Mutating a minibinder against FliL

The binder covered a surface of the flagellar protein FliL, from Pseudomonadaceae, where a helix with both polar and hydrophobic side chains lay next to a group of strands bearing valine and tyrosine. Nothing was tested at the bench: all structures and effects on binding described here were computed.

Target sequence: MKRIISLFVCFLLAGPAFAQDSAGEAANQTLYYALTPAMVGNYGSGERLKYYKADVALRVASKEAEERVKHHEPLIRNQLVMLFSQQTDETLGSVEAKEQLRQEALKQVREVLEQEEGKPLVDDLLFNNLIIQ

Starting binder, 88 residues: DSNKEEAKILMKKMQIDQNELIQLQKKLQKLRKEGGPDSPEVKKVLKEIQKTQRRMNAYGERFFEIIEDNGLPDDDFIFFDKIKKKIQ

A model of the two together, with the target as the first chain:
């Protein structure tokens, strides 16, 4: 009998906490959905091609929102490809310009999700890493 | 140098795929207006977008592998950390 007690204790510790799903009045959950793999592409024009690599994470408030964002990832990625391809040295040339880009990216992602889901779902967009050359 | 030539080829291939994604986005918007978001034509274009995104990403992965071997300065990453840590 003593040989089973440790398994029983592990079962008790894991079960209820994992199954808890608050109906309707759930507290906000801060979750981050990473666009994986990182976004890569070109921007600018003329004789010198330029490139970016961006690790983008989207902040959502629930697991349900995260699943809807995951479902629409191809649309979100393509919207961001459109936005990033239009950048110039001037629009990427300072911390302030990069912050404006981040805010515009968030706006456009929220617009895509509003169109697809009736709600913007994402409350922030982060550049966890942004390489520009 | 052979690494520089490969990187140039990869950037060109990435640019071609990026231009294709831009055209597919225009096609997607037109088809959504014509047949709605759930039409077979919209679903087909979304699959084309995913395929092109995967290909472009494969080129980008190889390109950044070459660049890491040939040395991006670490100072660029310090600058990007400031943007990452925007907490407000």
């Amino acid at each position: 009998m003593k040989r089973i007690i440790s398994l029983f204790v592990c079962f008790l510790l894991a079960g209820p906490a994992f199954a808890q799903d608050s109906a309707g009045e759930a507290a906000n959950q801060t979750l981050y959905y990473a666009l994986t793999p990182a976004m890569v592409g070109n921007y600018g024009s003329g004789e010198r091609l330029k490139y970016y690599k961006a690790d983008v994470a989207l902040r959502v408030a629930s697991k349900e929102a995260e699943e809807r964002v995951k479902h629409h990832e191809p649309l979100i990625r393509n919207q961001l490809v459109m936005l990033f391809s239009q950048q110039t040295d001037e629009t990427l040339g300072s911390v302030e310009a990069k912050e404006q880009l981040r805010q515009e990216a968030l706006k456009q992602v929220r617009e895509v999700l509003e169109q697809e889901e009736g709600k913007p779902l994402v409350d922030d967009l982060l550049f966890n890493n942004l390489i520009i050359q | 140098d052979s690494n520089k030539e490969e990187a140039k080829i990869l950037m060109k291939k990435m640019q071609i795929d990026q231009n294709e994604l831009i055209q597919l986005q225009k096609k997607l918007q037109k088809l959504r207006k014509e047949g709605g978001p759930d039409s077979p034509e919209v679903k087909k274009v979304l699959k084309e977008i995913q395929k092109t995104q995967r290909r472009m990403n494969a080129y980008g992965e190889r390109f950044f592998e070459i660049i890491e071997d040939n040395g991006l300065p670490d100072d660029d990453f310090i600058f990007f950390d400031k943007i990452k840590k925007k907490i407000q």

The binder's first two helices supplied most of the starting interface, lying against the target helix from Pro74 to Met82 and the strand residues around Val40 and Tyr51. A loop and a third helix reached toward target Lys98 and Ile131. Each variant was made from the running best and compared with it.

1. The binder received isoleucine in place of Phe77 and phenylalanine in place of Lys86, and scored about level with the starting design. Phe77, in the loop, had packed against target Ile131, whereas the isoleucine found no lasting partner in a shifted pose. Position 86, in the third helix, made no persistent contact with either side chain. The loop's contact with Ile131 therefore seemed dispensable, and the starting design remained the running best.

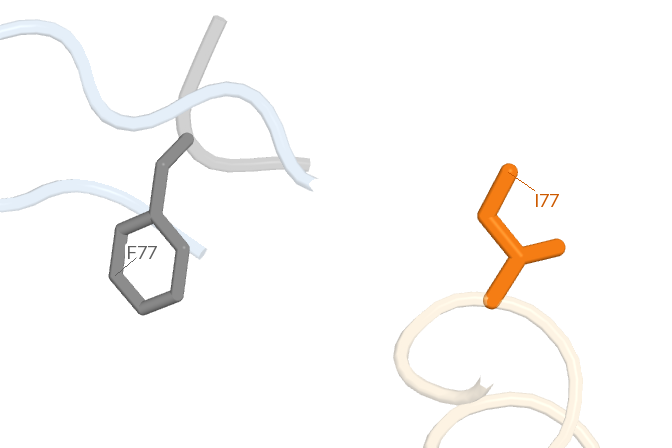
Isoleucine in place of binder Phe77, with the old binder laid onto the new pose and no target residue near enough to draw; in the close-ups, old side chains are gray, new ones orange and target residues blue. Throughout, dashed lines are the polar contacts of just the one model drawn; some don't hold up in repeat predictions, and the text doesn't count them.

2. Methionine in place of Gln15, in the first helix, was predicted to be harmless. The glutamine had rested against target Asn42, with a backbone hydrogen bond to it. As the pose moved, the methionine settled against target Leu49 instead, and binder Leu72 picked up target Tyr51. Hydrophobic packing may have roughly repaid the lost polar contact. The mutation was not kept.

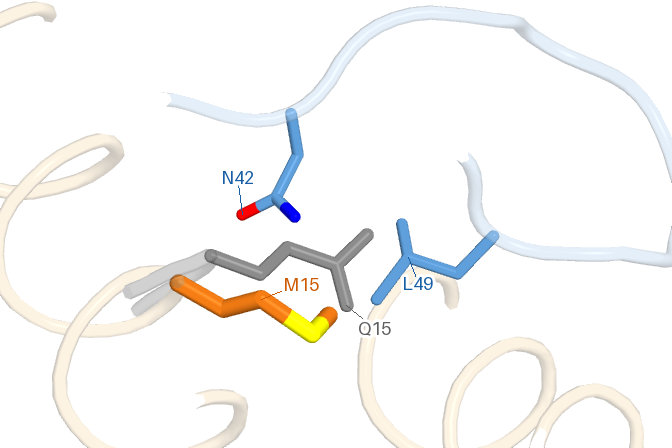
Methionine in place of binder Gln15, with target Asn42 and Leu49.

3. A variant with phenylalanine in place of Leu21, lysine in place of Asn57 and tyrosine in place of Phe63 scored far below the running best and was dropped. Leu21 had packed on target Asn78 and Val81, while in the second helix Asn57 had met target Pro37 and Phe63 had met target Tyr51. The variant could not be placed reliably on the target, so its contacts were unknown. All three mutations enlarged an interface side chain, making crowding plausible, but none could be singled out.

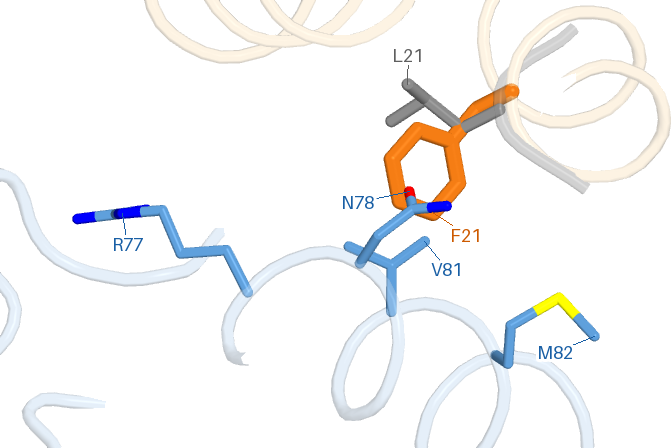
Phenylalanine in place of binder Leu21, laid onto the earlier design's pose, with target Arg77, Asn78, Val81 and Met82.

4. With leucine in place of Gln25, the prediction was for a very harmful change. This first-helix glutamine had hydrogen-bonded to target Asn78 and Gln79 and packed on Met82. Leucine touched the same residues in a shifted pose, but its side chain can neither donate nor accept a hydrogen bond. Covering the target's amides with a nonpolar group probably accounted for the loss, and Gln25 stayed.

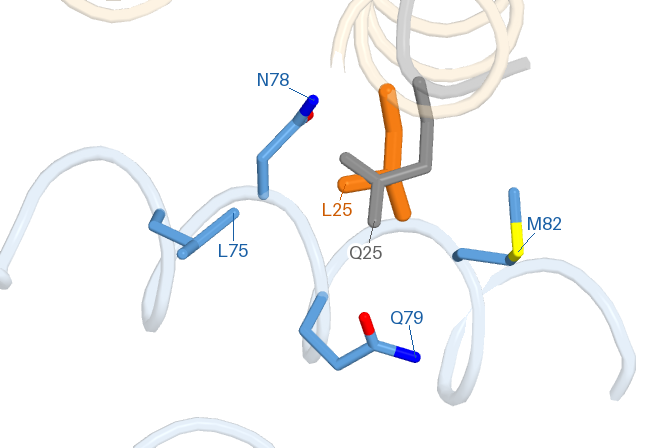
Leucine in place of binder Gln25, with target Leu75, Asn78, Gln79 and Met82.

5. Valine in place of Ile22, glutamate in place of Arg32 and tyrosine in place of Phe79 together scored below the running best. In the first helix, the shorter valine only grazed target Met82, on which Ile22 had packed. Arg32's salt bridge to target Glu116 gave way to two negative charges close together. Loop residue 79 gained a contact with target Gln133, while binder Leu21 lost target Val81. Repulsion and thinner packing were both likely costs, though their shares could not be separated, and the variant was set aside.

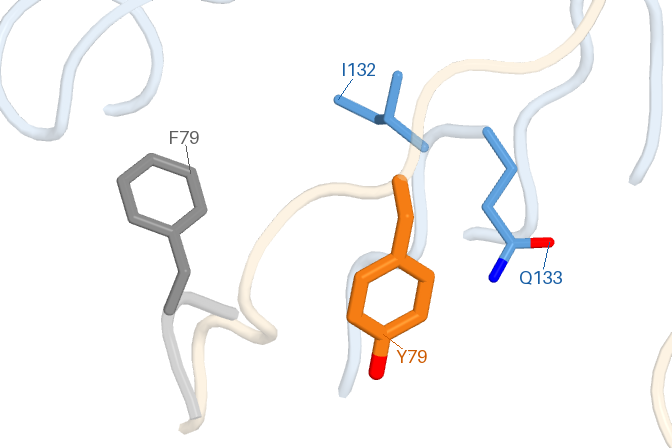
Tyrosine in place of binder Phe79, with the old binder laid onto the new pose, beside target Ile132 and Gln133.

6. Next came phenylalanine in place of Gln18, histidine in place of Asn57 and tryptophan in place of Phe80, a combination predicted to be very harmful. Gln18, in the first helix, had hydrogen-bonded to the backbone of target Asn42. The phenylalanine gave up that bond and spread over target Val81, Met82 and Ser85, and binder Leu21 lost its hold on Asn78 and Val81 as the pose shifted. His57 kept target Pro37 and added a hydrogen bond to the backbone of Ala38, while Trp80 lost the contacts with target Lys98 and Ile131. The ring at 18 may have displaced the first helix, but it was not tried alone. None of these mutations was kept.

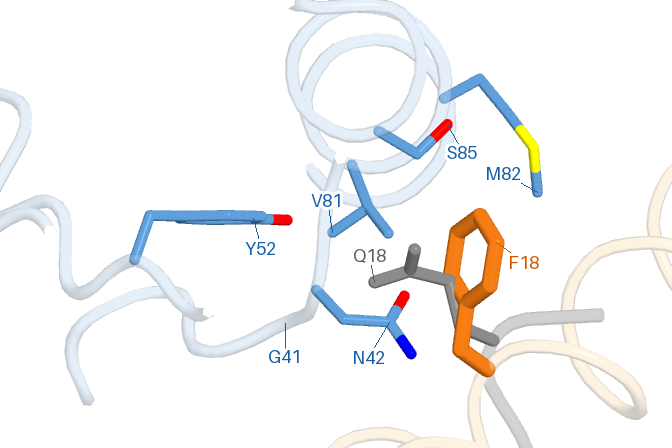
Phenylalanine in place of binder Gln18, with target Gly41, Asn42, Tyr52, Val81, Met82 and Ser85.

7. Lysine in place of Phe80, in the third helix, scored above the starting design and became the running best. The phenylalanine had packed on target Lys98 and Ile131; the lysine made no lasting target contact, and the binder shifted. The contacts did not explain the gain, although they suggested that this patch did not need to be covered.

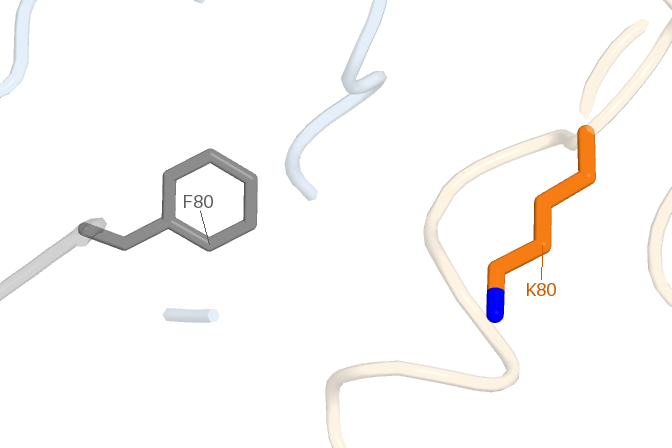
Lysine in place of binder Phe80, with the old binder laid onto the new pose and no target residue near enough to draw.

8. Two second-helix mutations, valine in place of Gln53 and isoleucine in place of Met56, scored far below the running best. Gln53 had hydrogen-bonded to the backbone of target Pro74 and packed on Arg77, and valine retained only the packing. Met56 had lain against target Gly41, whereas isoleucine just brushed Val40. The pose moved, and binder Met14 also lost Gly41. Both new side chains are shorter and branch near the backbone, so lost reach and a poorer fit to a helix could each have contributed. The pair was discarded.

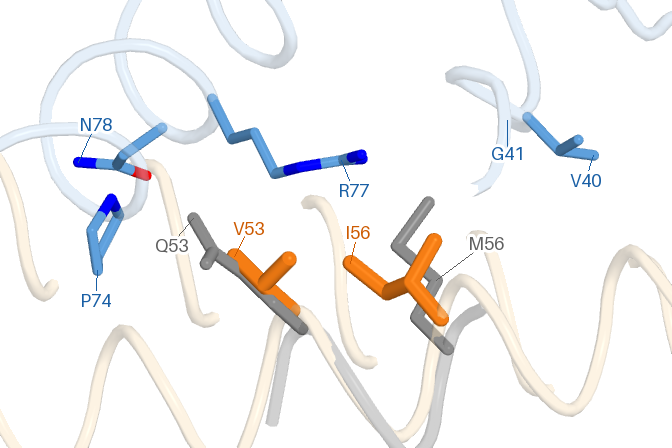
Valine in place of binder Gln53 and isoleucine in place of Met56, with target Val40, Gly41, Pro74, Arg77 and Asn78.

9. In the loop, leucine in place of Phe77 and asparagine in place of Ile78 were predicted to be harmless. Phe77 had by now only skimmed target Leu49 and Tyr51, and Ile78 had no regular partner. Leu77 packed on target Arg48, which Asn78 of the binder also touched lightly. These peripheral contacts apparently counted for little, and the running best stood.

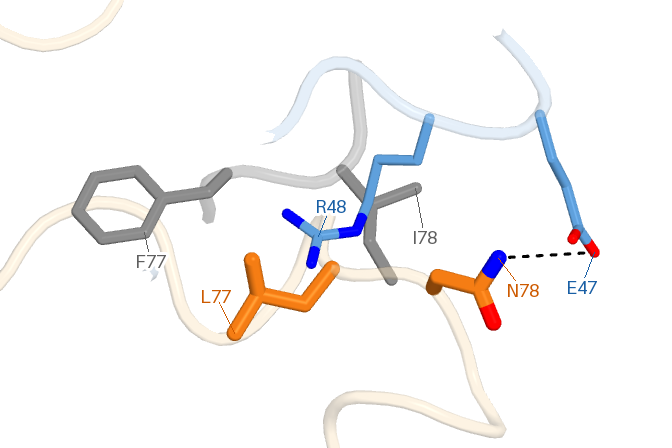
Leucine in place of binder Phe77 and asparagine in place of Ile78, with the old binder laid onto the new pose, beside target Glu47 and Arg48.

10. The variant carrying lysine in place of Gln18 and valine in place of Phe79 scored below the running best and was not kept. Lys18 still hydrogen-bonded to target Asn42, but no longer to its backbone, and it packed on Ser85 instead of Asn42 and Val81. Binder Met14 lost target Gly41. Position 79 had no sustained contact before or after, which made the lysine the likelier cause.

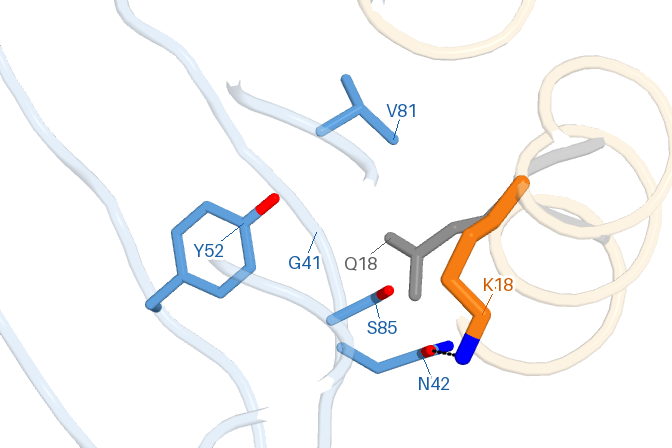
Lysine in place of binder Gln18, with target Gly41, Asn42, Tyr52, Val81 and Ser85.

11. Methionine in place of Gln15, lysine in place of Pro37 and methionine in place of Phe64 were together predicted to be helpful, and all three entered the running best. Met15 kept the backbone hydrogen bond to target Asn42 and added packing on Leu49. In the loop after the first helix, Lys37 hydrogen-bonded to the backbone of target Gln115, where the proline had made no stable contact. Met64, in the second helix, covered target Val40, Tyr51 and Lys53 as the phenylalanine had, while binder Met14 lost Gly41. The lysine's new bond was a plausible source of the gain, since Met15 had been neutral in variant 2, but the credit belonged to the set.

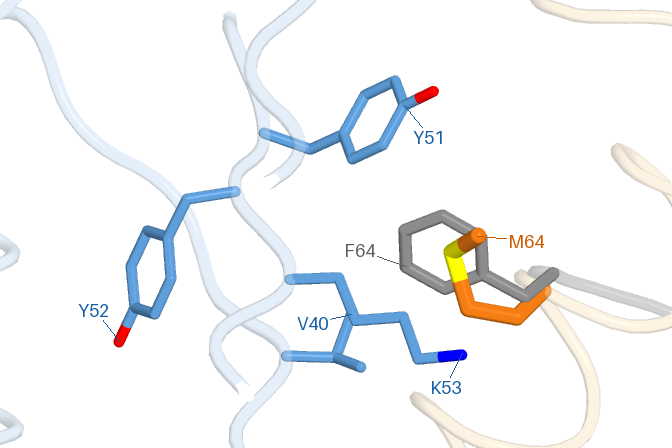
Methionine in place of binder Phe64, with target Val40, Tyr51, Tyr52 and Lys53.

12. Tryptophan in place of Glu68 scored about the same as the running best and was left out. The glutamate, late in the second helix, had formed a salt bridge with target Lys53, and the tryptophan found nothing lasting to replace it. The bridge seemed to add little, as is common for charge pairs exposed to water.

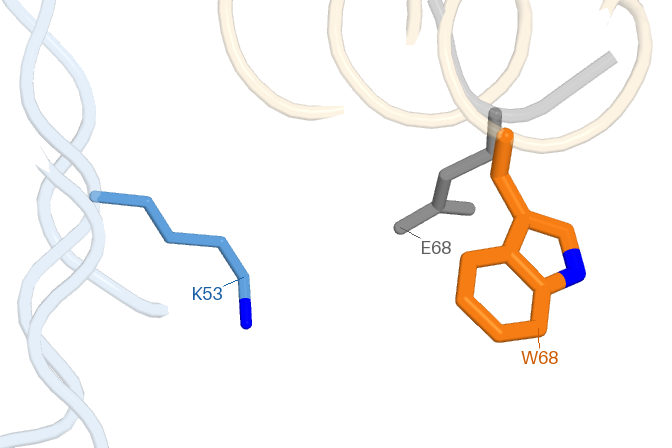
Tryptophan in place of binder Glu68, with target Lys53.

13. On its own, lysine in place of Gln18 was predicted to be harmful. The hydrogen bond to the backbone of target Asn42 disappeared, along with packing on Asn42 and Val81, leaving only Ser85. In the altered pose, binder Gln25 lost its bond to target Gln79 and binder Ile49 came away from Asn78. Glutamine was retained. Its neutral amide appeared to fit between the target's strand and helix in a way that neither lysine nor phenylalanine had reproduced.

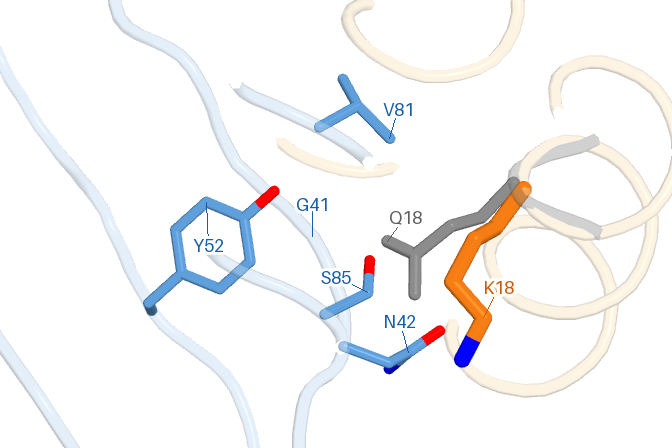
Lysine in place of binder Gln18 as a single mutation, with target Gly41, Asn42, Tyr52, Val81 and Ser85.

14. With glycine in place of Leu21 and tyrosine in place of Ile83, the design scored above the running best and replaced it. Glycine preserved the backbone hydrogen bond to target Asn78 but gave up the leucine's packing on Asn78 and Val81. Position 83, in the third helix, had no persistent contact either way. The binder resettled, bringing its Leu28 and Ile49 onto target Leu75 and its Lys37 onto Glu116. Binder Met11 lost target Lys50, and the hydrogen bonds from Met15 to Asn42 and from Gln25 to Asn78 went too. Glycine usually destabilizes a helix, but here the room it left may have allowed a better seating. Neither mutation was tried separately.

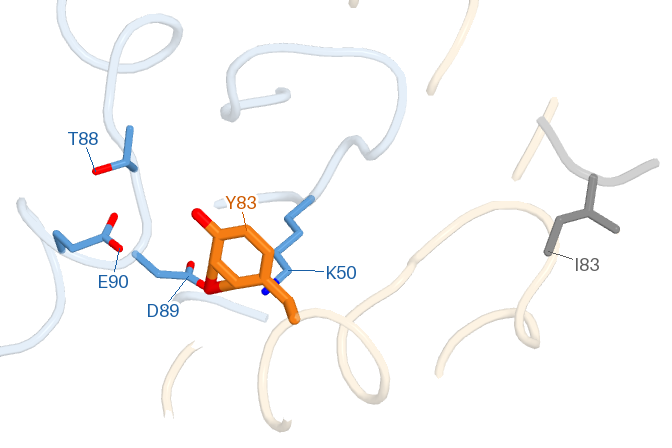
Tyrosine in place of binder Ile83, with the old binder laid onto the new pose, beside target Lys50, Thr88, Asp89 and Glu90.

15. Glutamate in place of Asp75, together with leucine in place of Phe77, was predicted to be harmless. Neither acidic residue at loop position 75 engaged the target, and the leucine lost Phe77's faint contact with target Leu49 as the pose shifted. Little had been at stake at the interface, and the running best was unchanged.

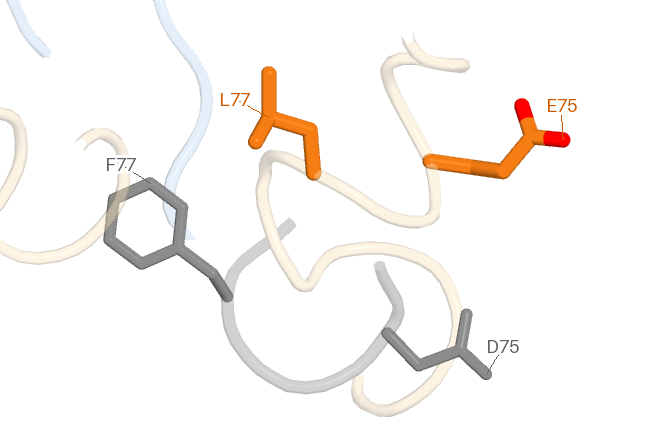
Leucine in place of binder Phe77 and glutamate in place of Asp75, with the old binder laid onto the new pose and no target residue near enough to draw.

16. Leucine in place of Phe77, this time alone, scored on a par with the running best and was not adopted. The pose moved, and the leucine packed on target Leu49, which the phenylalanine had only brushed. Whether or not this loop position touched the target seemed to make no appreciable difference.

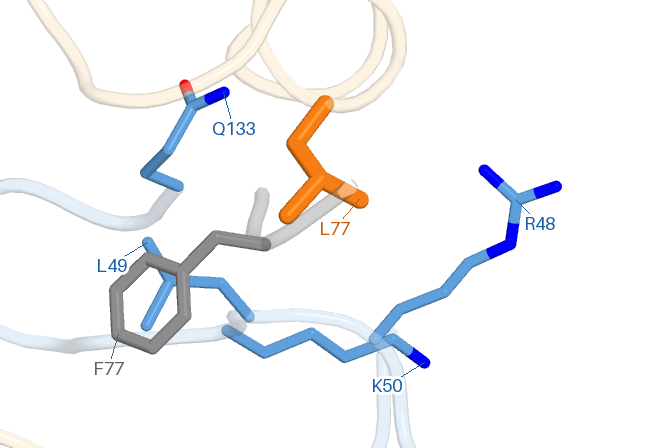
Leucine in place of binder Phe77, with the old binder laid onto the new pose, beside target Arg48, Leu49, Lys50 and Gln133.

17. Isoleucine in place of Asn57, leucine in place of Glu61 and leucine in place of Phe77 were jointly predicted to be harmless. In the second helix, both 57 and 61 still packed on target Pro37, and Ile57 exchanged a hydrogen bond to target Arg77 for packing against it. Leu77 remained at the fringe of target Leu49, while binder Arg32 gained target Gln115 and binder Ile67 gained Tyr51. The added packing may simply have balanced the lost bond. The variant was not carried forward.

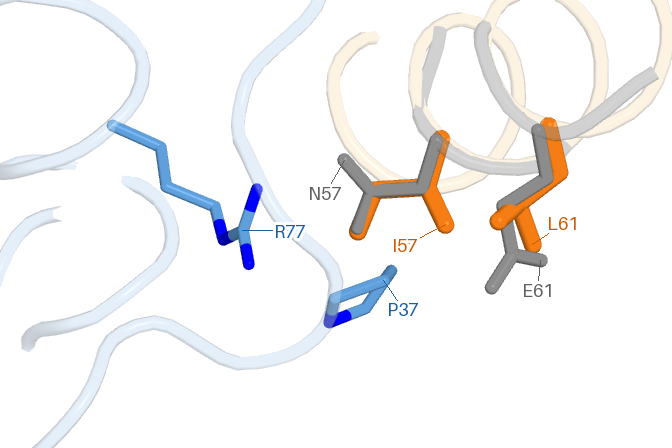
Isoleucine in place of binder Asn57 and leucine in place of Glu61, with target Pro37 and Arg77.

The best design overall was variant 14, which scored far above the start and had a confidently predicted interface. Its mutations were Met15, Gly21, Lys37, Met64, Lys80 and Tyr83.

Final binder: DSNKEEAKILMKKMMIDQNEGIQLQKKLQKLRKEGGKDSPEVKKVLKEIQKTQRRMNAYGERFMEIIEDNGLPDDDFIFKDKYKKKIQ

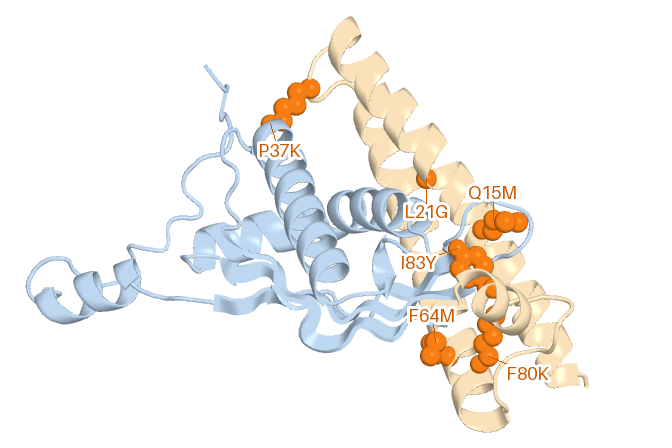
The final complex, with the target pale blue, the binder pale orange and the side chains that differ from the start shown as orange spheres.

Against this target, the predictions favored an interface carried by the binder's first two helices. Hydrophobic side chains at binder positions 11, 14, 63 and 64 covered the target patch of Val40, Leu49 and Tyr51, with methionine or phenylalanine serving at 64. Along the target helix, binder Ile22 met Met82, Leu28 and Ile49 met Leu75, and Met56 met Val81. Position 21 accommodated glycine, which kept the backbone bond to target Asn78.

Among the polar positions, the clearest preferences were for glutamine at 18, bonded to the backbone of target Asn42, and glutamine at 25, although the latter retained only its packing on Met82 in the final model. The favored design also kept Gln53 against target Pro74, Arg77 and Asn78, and placed the positive side chains of Arg32 and Lys37 by target Glu116.

The predictions argued against lysine at 18 and leucine at 25. With less certainty, because they came in combinations, they also disfavored aromatic rings at 18 or 21, a negative charge at 32, and short branched side chains at 22, 53 and 56. Polar or hydrophobic residues were tolerated at 57 and 61, and little was gained by tuning loop position 77. The binder's salt bridge to target Lys53 and its third-helix contacts with target Lys98 and Ile131 both appeared expendable.